# Side-chain changes in a minibinder for molybdopterin oxidoreductase

A phenylalanine stands on a helix of the target, molybdopterin oxidoreductase from Terrisporobacter, with an isoleucine and a methionine beside it and a lysine to either side. Neighbouring strands and loops complete the site.

Target sequence: MKKIFTCIICPNGCEVEVELKNNIIDNIEGATCKKGKEYVIQEISNPQRNIATSVKVLNGDLDIVSVRLNKSISKSMIFDVMKEIKTLEVKAPVKIGDIIKSNILNLDVDVIATKNIDSI

Starting binder, 73 residues: MKKLTEEQLLEILMEQIREFPEVFYDEDFSEEYLKEFVENVYEIFGDEVDFDYLLKKALKYFEKVLKEFRKRQ

Folding the sequences together gives this model.
Amino acid sequence: MKKIFTCIICPNGCEVEVELKNNIIDNIEGATCKKGKEYVIQEISNPQRNIATSVKVLNGDLDIVSVRLNKSISKSMIFDVMKEIKTLEVKAPVKIGDIIKSNILNLDVDVIATKNIDSI
Amino acid sequence: MKKLTEEQLLEILMEQIREFPEVFYDEDFSEEYLKEFVENVYEIFGDEVDFDYLLKKALKYFEKVLKEFRKRQ
Repeated sequence: MKKIFTCIICPNGCEVEVELKNNIIDNIEGATCKKGKEYVIQEISNPQRNIATSVKVLNGDLDIVSVRLNKSISKSMIFDVMKEIKTLEVKAPVKIGDIIKSNILNLDVDVIATKNIDSI
Repeated sequence: MKKLTEEQLLEILMEQIREFPEVFYDEDFSEEYLKEFVENVYEIFGDEVDFDYLLKKALKYFEKVLKEFRKRQ
């Protein structure tokens, strides 16, 4: 099975062709640099993504605050992390950058607020 | 506690989609992600929020964002 990726590491935008056998990388062609090859390998084996979601706010002028992760995590962990975030509550006031949950699921990643919410 | 209108909730959802478009590059992933995001909003507000309406609006907005991203490619 062959897949074509466009490398986003540099302005060249190289098209990288990857051949897979039994979900294992058999061949990589078209990468002009080491970082482009590493990018494609990571996207196939362990893609990384960030999260944006919401946390319930107690005693705030709004009932909800937007949050994100301070680092990307494995795509395979996204829904586990989202489910953990659903259990969180924070008391107003909330300031941008406040750590709502540190080291979520032992991933060395923090959930941080992206909006200010004033207390009632 | 101040309650948000459905329009205010949609604005929050749209802001999140706009702020982190990389989550939505992967079509296989983005629809499931949006469903979980909207379900999280529903769990916070319960029956006060029309879940189907929010999800429908989020999907329509996501299509707009994806079209704009693809035009830039």

All structures and effects on binding described here are computed predictions, not laboratory measurements. Each variant makes one change to the template, the best design so far.

## Ile44Glu

Is Ile44Glu predicted to weaken or strengthen association with the target?

Prediction: It weakens it. Ile44, on binder helix 3, rests against target Lys56 and Ile64, whereas the glutamate variant cannot be placed reliably on the target. A carboxylate probably suits this patch of hydrocarbon poorly. The template keeps Ile44.

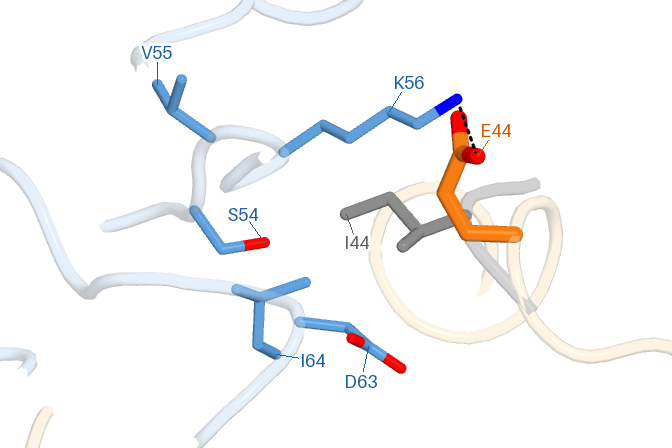
Ile44Glu, with the old side chain gray, the new one orange and target residues, including Lys56 and Ile64, blue. These views use one predicted model apiece and draw its polar contacts as dashes; the description keeps to bonds found in a majority of the models.

## Lys2Tyr

I only have budget for variants expected to improve binding. Does Lys2Tyr qualify?

Prediction: It doesn't; binding is flat. The binder's loop lysine lies against target Asp61, while tyrosine only grazes target Asp63. Contacts added elsewhere bring no net benefit, and Lys2 stays.

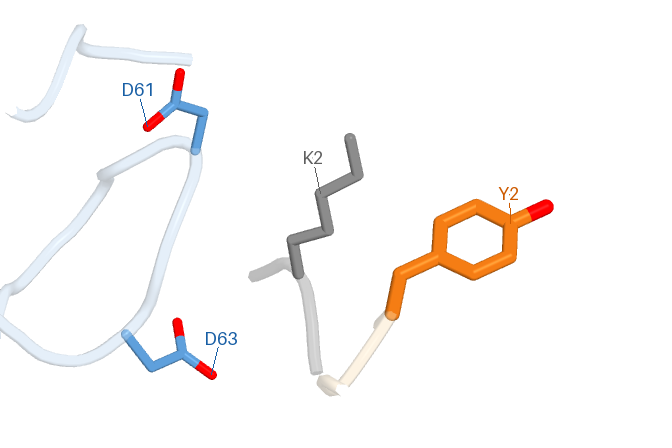
Lys2Tyr beside target Asp61 and Asp63.

## Glu32Gln

Imagine a binder differing from the template only by Glu32Gln. How would its modelled affinity compare?

Prediction: Roughly unchanged. Either side chain leans from binder helix 3 onto target Phe79. They are similar in shape, which suggests that this contact does not need the charge. Glu32 stays.

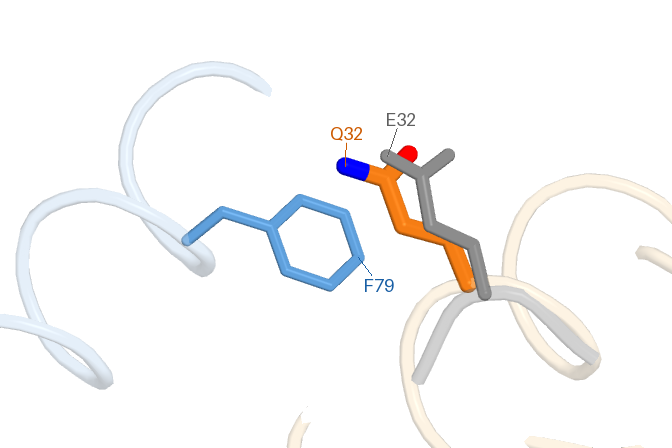
Glu32Gln beside target Phe79.

## Tyr33Leu

If you tried Tyr33Leu, what outcome for binding would you anticipate?

Prediction: An improvement. Tyr33, on binder helix 3, hydrogen-bonds to the backbone of target Ala52 and touches target Met82. Leucine gives up that bond but nestles among target Ile51, Ile78, Phe79 and Met82. Elsewhere, binder Glu22 gains a backbone hydrogen bond to target Arg49, while binder Asp26 and Glu43 lose salt bridges to target Arg49 and Lys86, respectively. A better fit to the hydrophobic patch seems to outweigh the losses. Leu33 enters the template.

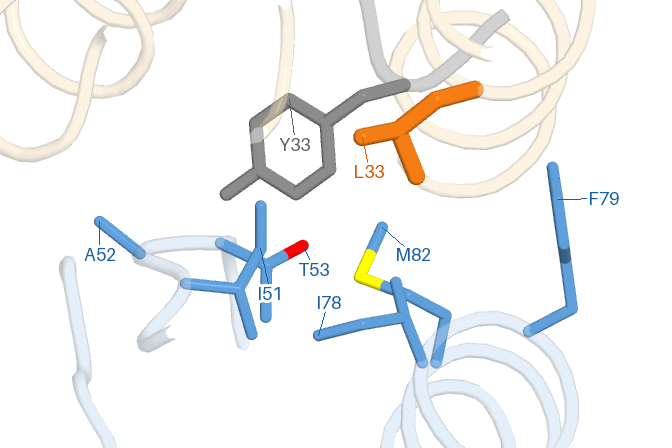
Tyr33Leu among target Ile51, Ala52, Ile78, Phe79 and Met82.

## Phe20Val

Is Phe20Val expected to make the binder stickier toward the target?

Prediction: No, likely less sticky. From a binder loop, Phe20 spans target Asn50, Ile51, Ala52 and Arg68. Valine keeps the others but misses Arg68, and binder Glu22 loses its backbone hydrogen bond. The ring's reach probably matters, as aromatic faces pair well with arginine. Phe20 stays.

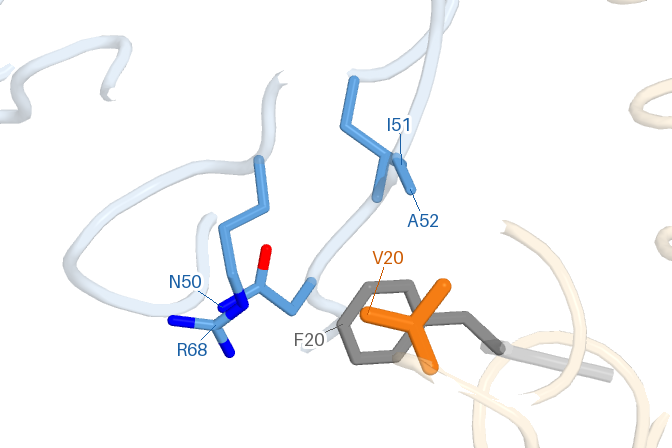
Phe20Val with target Asn50, Ile51, Ala52 and Arg68.

## Met1Phe

True or false: with Met1Phe, the binder is predicted to bind less well than the template.

Prediction: False; it binds about as well. In the template, the binder's terminal methionine touches target Ile120, and phenylalanine lies against target Asp63 instead. This looks like an even trade, and the change is not kept.

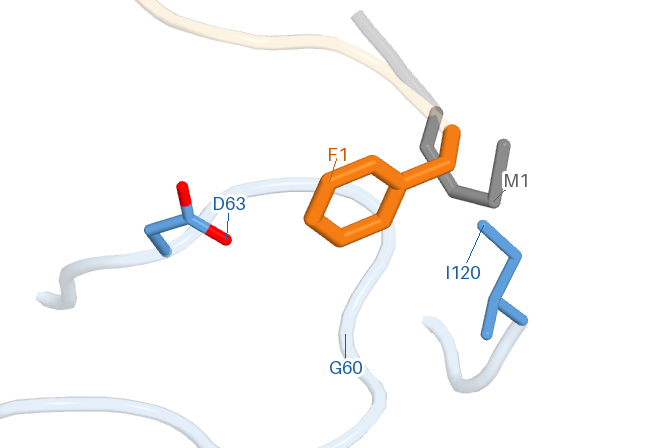
Met1Phe near target Gly60, Asp63 and Ile120.

## Met1Gln

Does Met1Gln weaken or strengthen the modelled association?

Prediction: It strengthens it. Where methionine rests on target Ile120, glutamine only brushes that residue and target Gly60 and Asp61. However, binder Lys2 gains a backbone-to-backbone hydrogen bond with target Asp61. A polar first residue may let the main chain settle along this acidic loop in a way that methionine and phenylalanine do not. Gln1 joins the template.

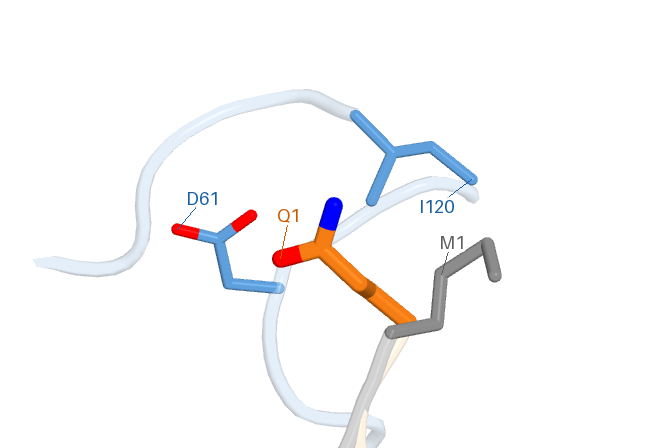
Met1Gln near target Asp61 and Ile120.

## Gln16Leu

My budget covers only predicted gains in binding. Does Gln16Leu qualify?

Prediction: It doesn't; binding drops sharply. Gln16, on binder helix 1, lies over target Ala52 and Thr53 and hydrogen-bonds to the target's Ser54, Ser66 and Thr53 backbone. With leucine, no dependable binding arrangement emerges. Its side chain cannot make these bonds and probably leaves the polar groups unsatisfied. Gln16 stays.

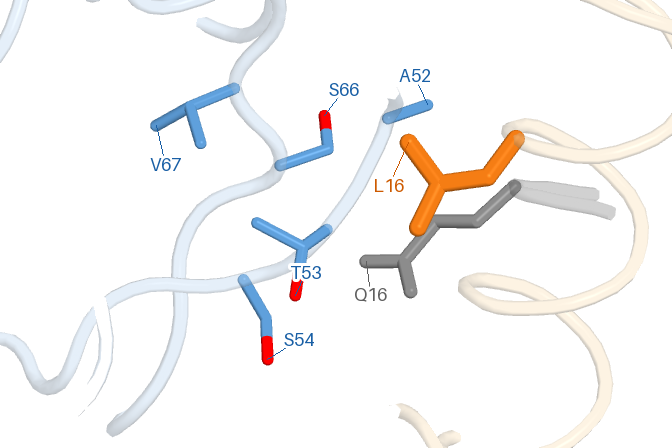
Gln16Leu with target Ala52, Thr53, Ser54 and Ser66.

## Phe20Val alongside Gln1

Imagine Phe20Val in the template that now carries Gln1. How would its computed affinity compare?

Prediction: Far lower than the template's. Valine again keeps target Asn50, Ile51 and Ala52 but falls short of Arg68. The backbone hydrogen bonds of binder Lys2 and Glu22 also vanish, despite new packing on target Ile8 and Ile64. The ring may help position the whole binder, and it stays.

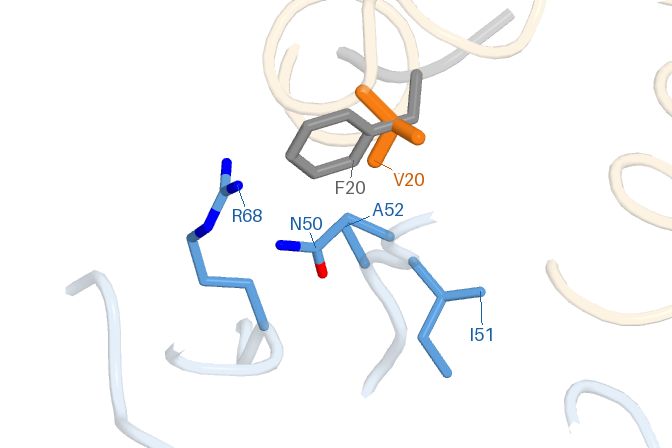
Phe20Val beside target Asn50, Ile51, Ala52 and Arg68.

## Glu19Arg

What would you expect for binding if you tried Glu19Arg?

Prediction: A steep decline. Glu19, on binder helix 1, forms a salt bridge with target Arg68, and the arginine variant has no clear placement on the target. Reversing the charge presumably turns attraction into repulsion. The template keeps Glu19.

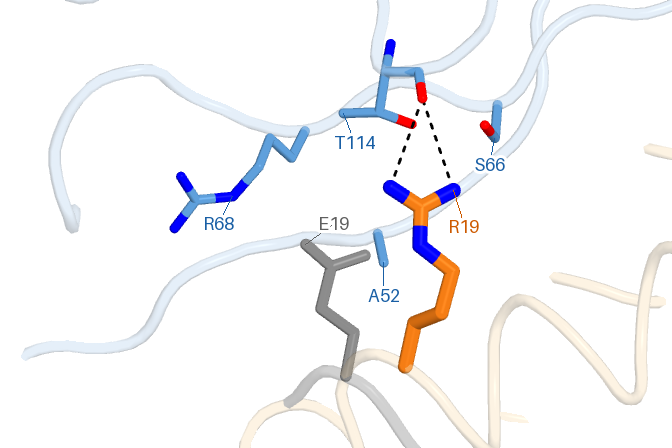
Glu19Arg near target Ala52, Ser66, Arg68 and Thr114.

## Glu22Asp

Is Glu22Asp predicted to make the binder stickier?

Prediction: No, likely unchanged. Glu22, on binder helix 2, hydrogen-bonds through its backbone to target Arg49, which aspartate only skims. That bond may be dispensable, or offset by new contact between binder Gln1 and target Ile120. Glu22 stays.

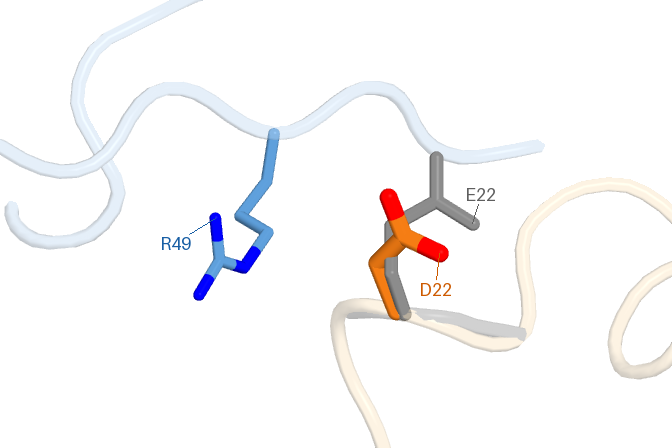
Glu22Asp beside target Arg49.

## Lys64Arg

True or false: with Lys64Arg, modelled binding falls below the template's.

Prediction: False; it holds about level. On binder helix 4, neither residue makes lasting contact with the target, and the positive charge is preserved, so the interface probably feels little difference. Lys64 stays.

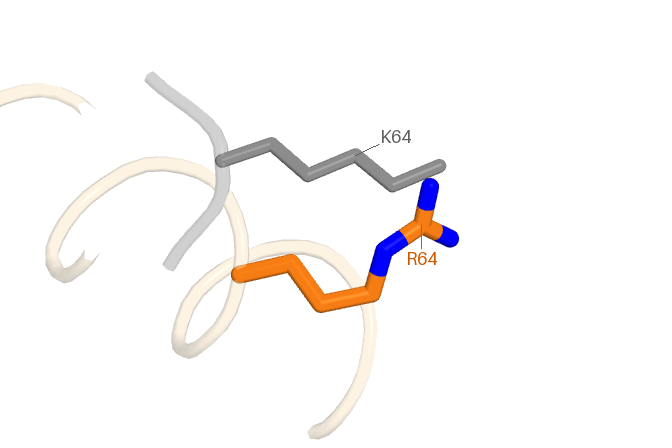
Lys64Arg, with no target residue near enough to draw.

## Asn40Ser

Is Asn40Ser expected to weaken or strengthen the association?

Prediction: It weakens it greatly. Asn40, on binder helix 3, hydrogen-bonds to target Thr53 and the target Ser54 backbone, and touches target Lys86. Serine retains only the lysine contact, probably being too short to reach the strand. The backbone hydrogen bonds of binder Lys2 and Glu22 disappear too. Asn40 stays.

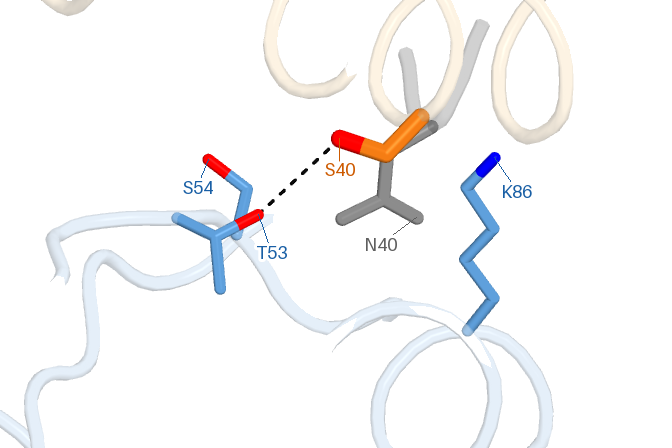
Asn40Ser with target Thr53, Ser54 and Lys86.

## Leu33Val

I can pay only for variants with better predicted binding. Does Leu33Val qualify?

Prediction: It doesn't; binding goes down. From binder helix 3, valine still meets target Phe79 and Met82 but loses leucine's contacts with target Ile51 and Ile78. Binder Lys2 also loses its backbone bond. Taken with tyrosine, this suggests that the patch suits an aliphatic side chain long enough to span it. Leu33 stays.

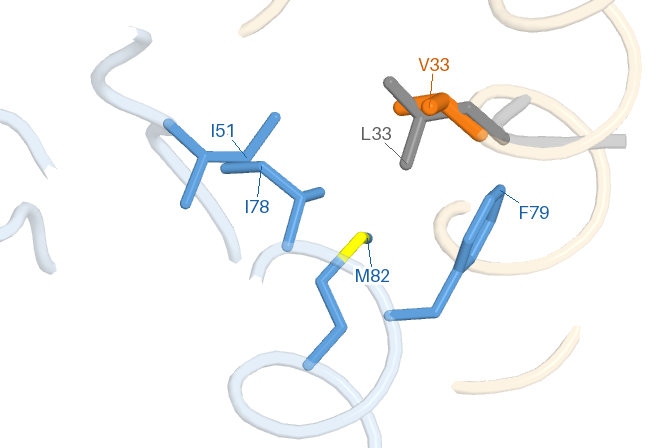
Leu33Val among target Ile51, Ile78, Phe79 and Met82.

## Phe37Met

Picture the template with only Phe37Met changed. How would its predicted affinity compare?

Prediction: Higher than the template's. Phe37, on binder helix 3, presses against target Ile51, Ala52 and Met82, while methionine sits lightly by target Ala52, Thr53 and Met82. Binder Phe29 gains contact with target Arg49, but binder Glu22 loses its backbone bond and binder Asn40 its bond to target Ser54. These contacts do not explain the gain, though a flexible side chain might ease crowding. Met37 enters the template.

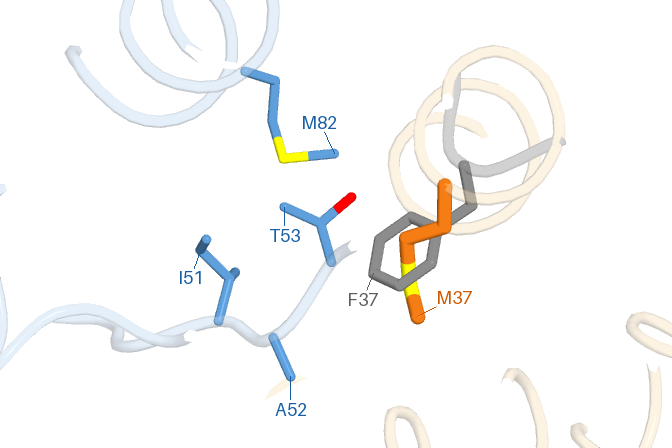
Phe37Met with target Ile51, Ala52, Thr53 and Met82.

## Glu6Asp

If you tried Glu6Asp, what effect on binding would you anticipate?

Prediction: Essentially none. Neither acid holds a steady contact with the target from this spot on binder helix 1. Binder Phe29 slips off target Arg49 at no evident cost. Glu6 stays.

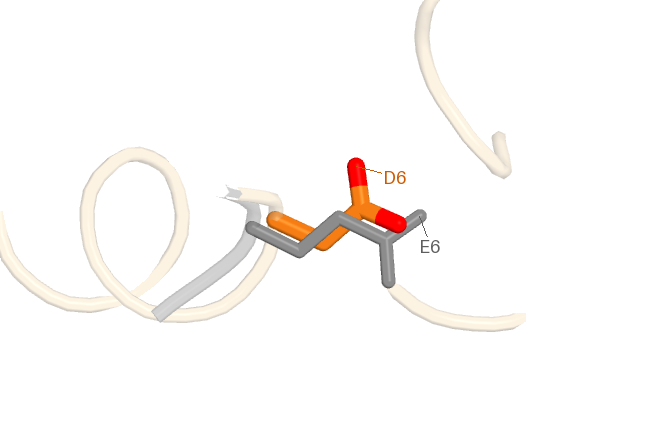
Glu6Asp, with no target residue close enough to show.

## Glu39Ser

Should we expect Glu39Ser to make the binder stickier?

Prediction: No, likely unchanged. Glu39, on binder helix 3, forms a salt bridge with target Lys86, and serine hydrogen-bonds to the same lysine. The charge pairing apparently adds little. Glu39 stays.

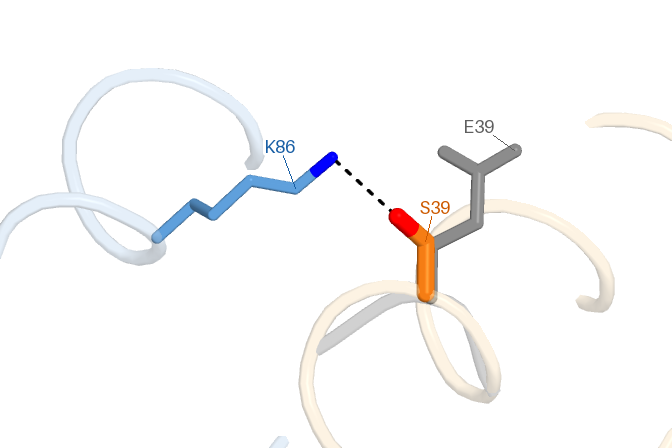
Glu39Ser beside target Lys86.

## Glu39Val

True or false: with Glu39Val, the binder no longer matches the template in computed binding.

Prediction: False; it binds about as well. Valine replaces the salt bridge to target Lys86 with simple packing. Acidic, polar and nonpolar residues fare alike here, perhaps because water competes for the lysine's charge. The change is not kept.

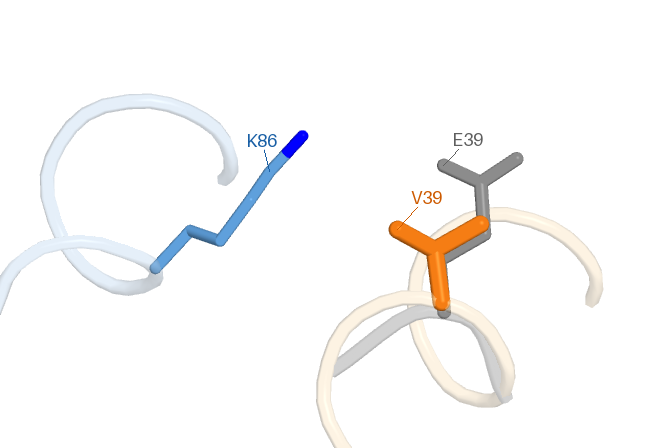
Glu39Val beside target Lys86.

## Met1Gln, Tyr33Leu and Phe37Met together

The best design carries these three changes and is predicted to bind far better than the starting binder, with a confidently modelled interface.

Final sequence: QKKLTEEQLLEILMEQIREFPEVFYDEDFSEELLKEMVENVYEIFGDEVDFDYLLKKALKYFEKVLKEFRKRQ

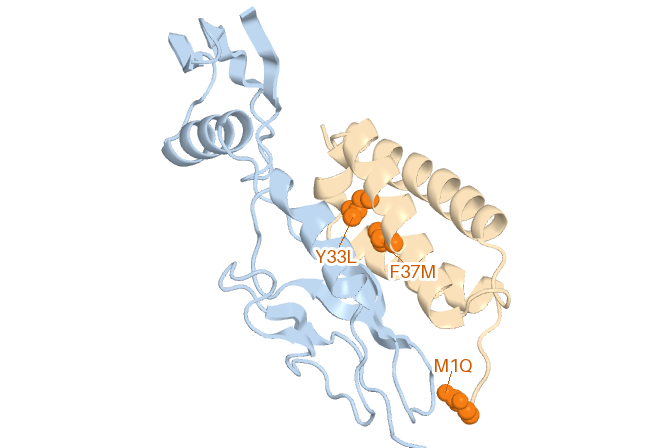
The final complex, with the target pale blue, the binder pale orange and the side chains from Met1Gln, Tyr33Leu and Phe37Met as orange spheres.

## What this target wants from a binder

Along the target's strands, the predictions favor amides with enough reach to hydrogen-bond: binder Gln16 to target Thr53, Ser54 and Ser66, and binder Asn40 to target Thr53. At target Arg68, they favor an acid at binder position 19 and an aromatic ring at 20.

On nonpolar surfaces, they favor binder Leu33 against target Ile51, Phe79 and Met82, and binder Ile44 against target Ile64. They also prefer methionine to phenylalanine at binder position 37, and glutamine to either at position 1. Binder positions 2, 6, 22, 32, 39 and 64 tolerate the changes tried, without gain.

In the binder, the predictions argue against shortening residues 20, 33 or 40, replacing the amide at 16 with hydrocarbon, reversing the charge at 19, or placing an acid at 44.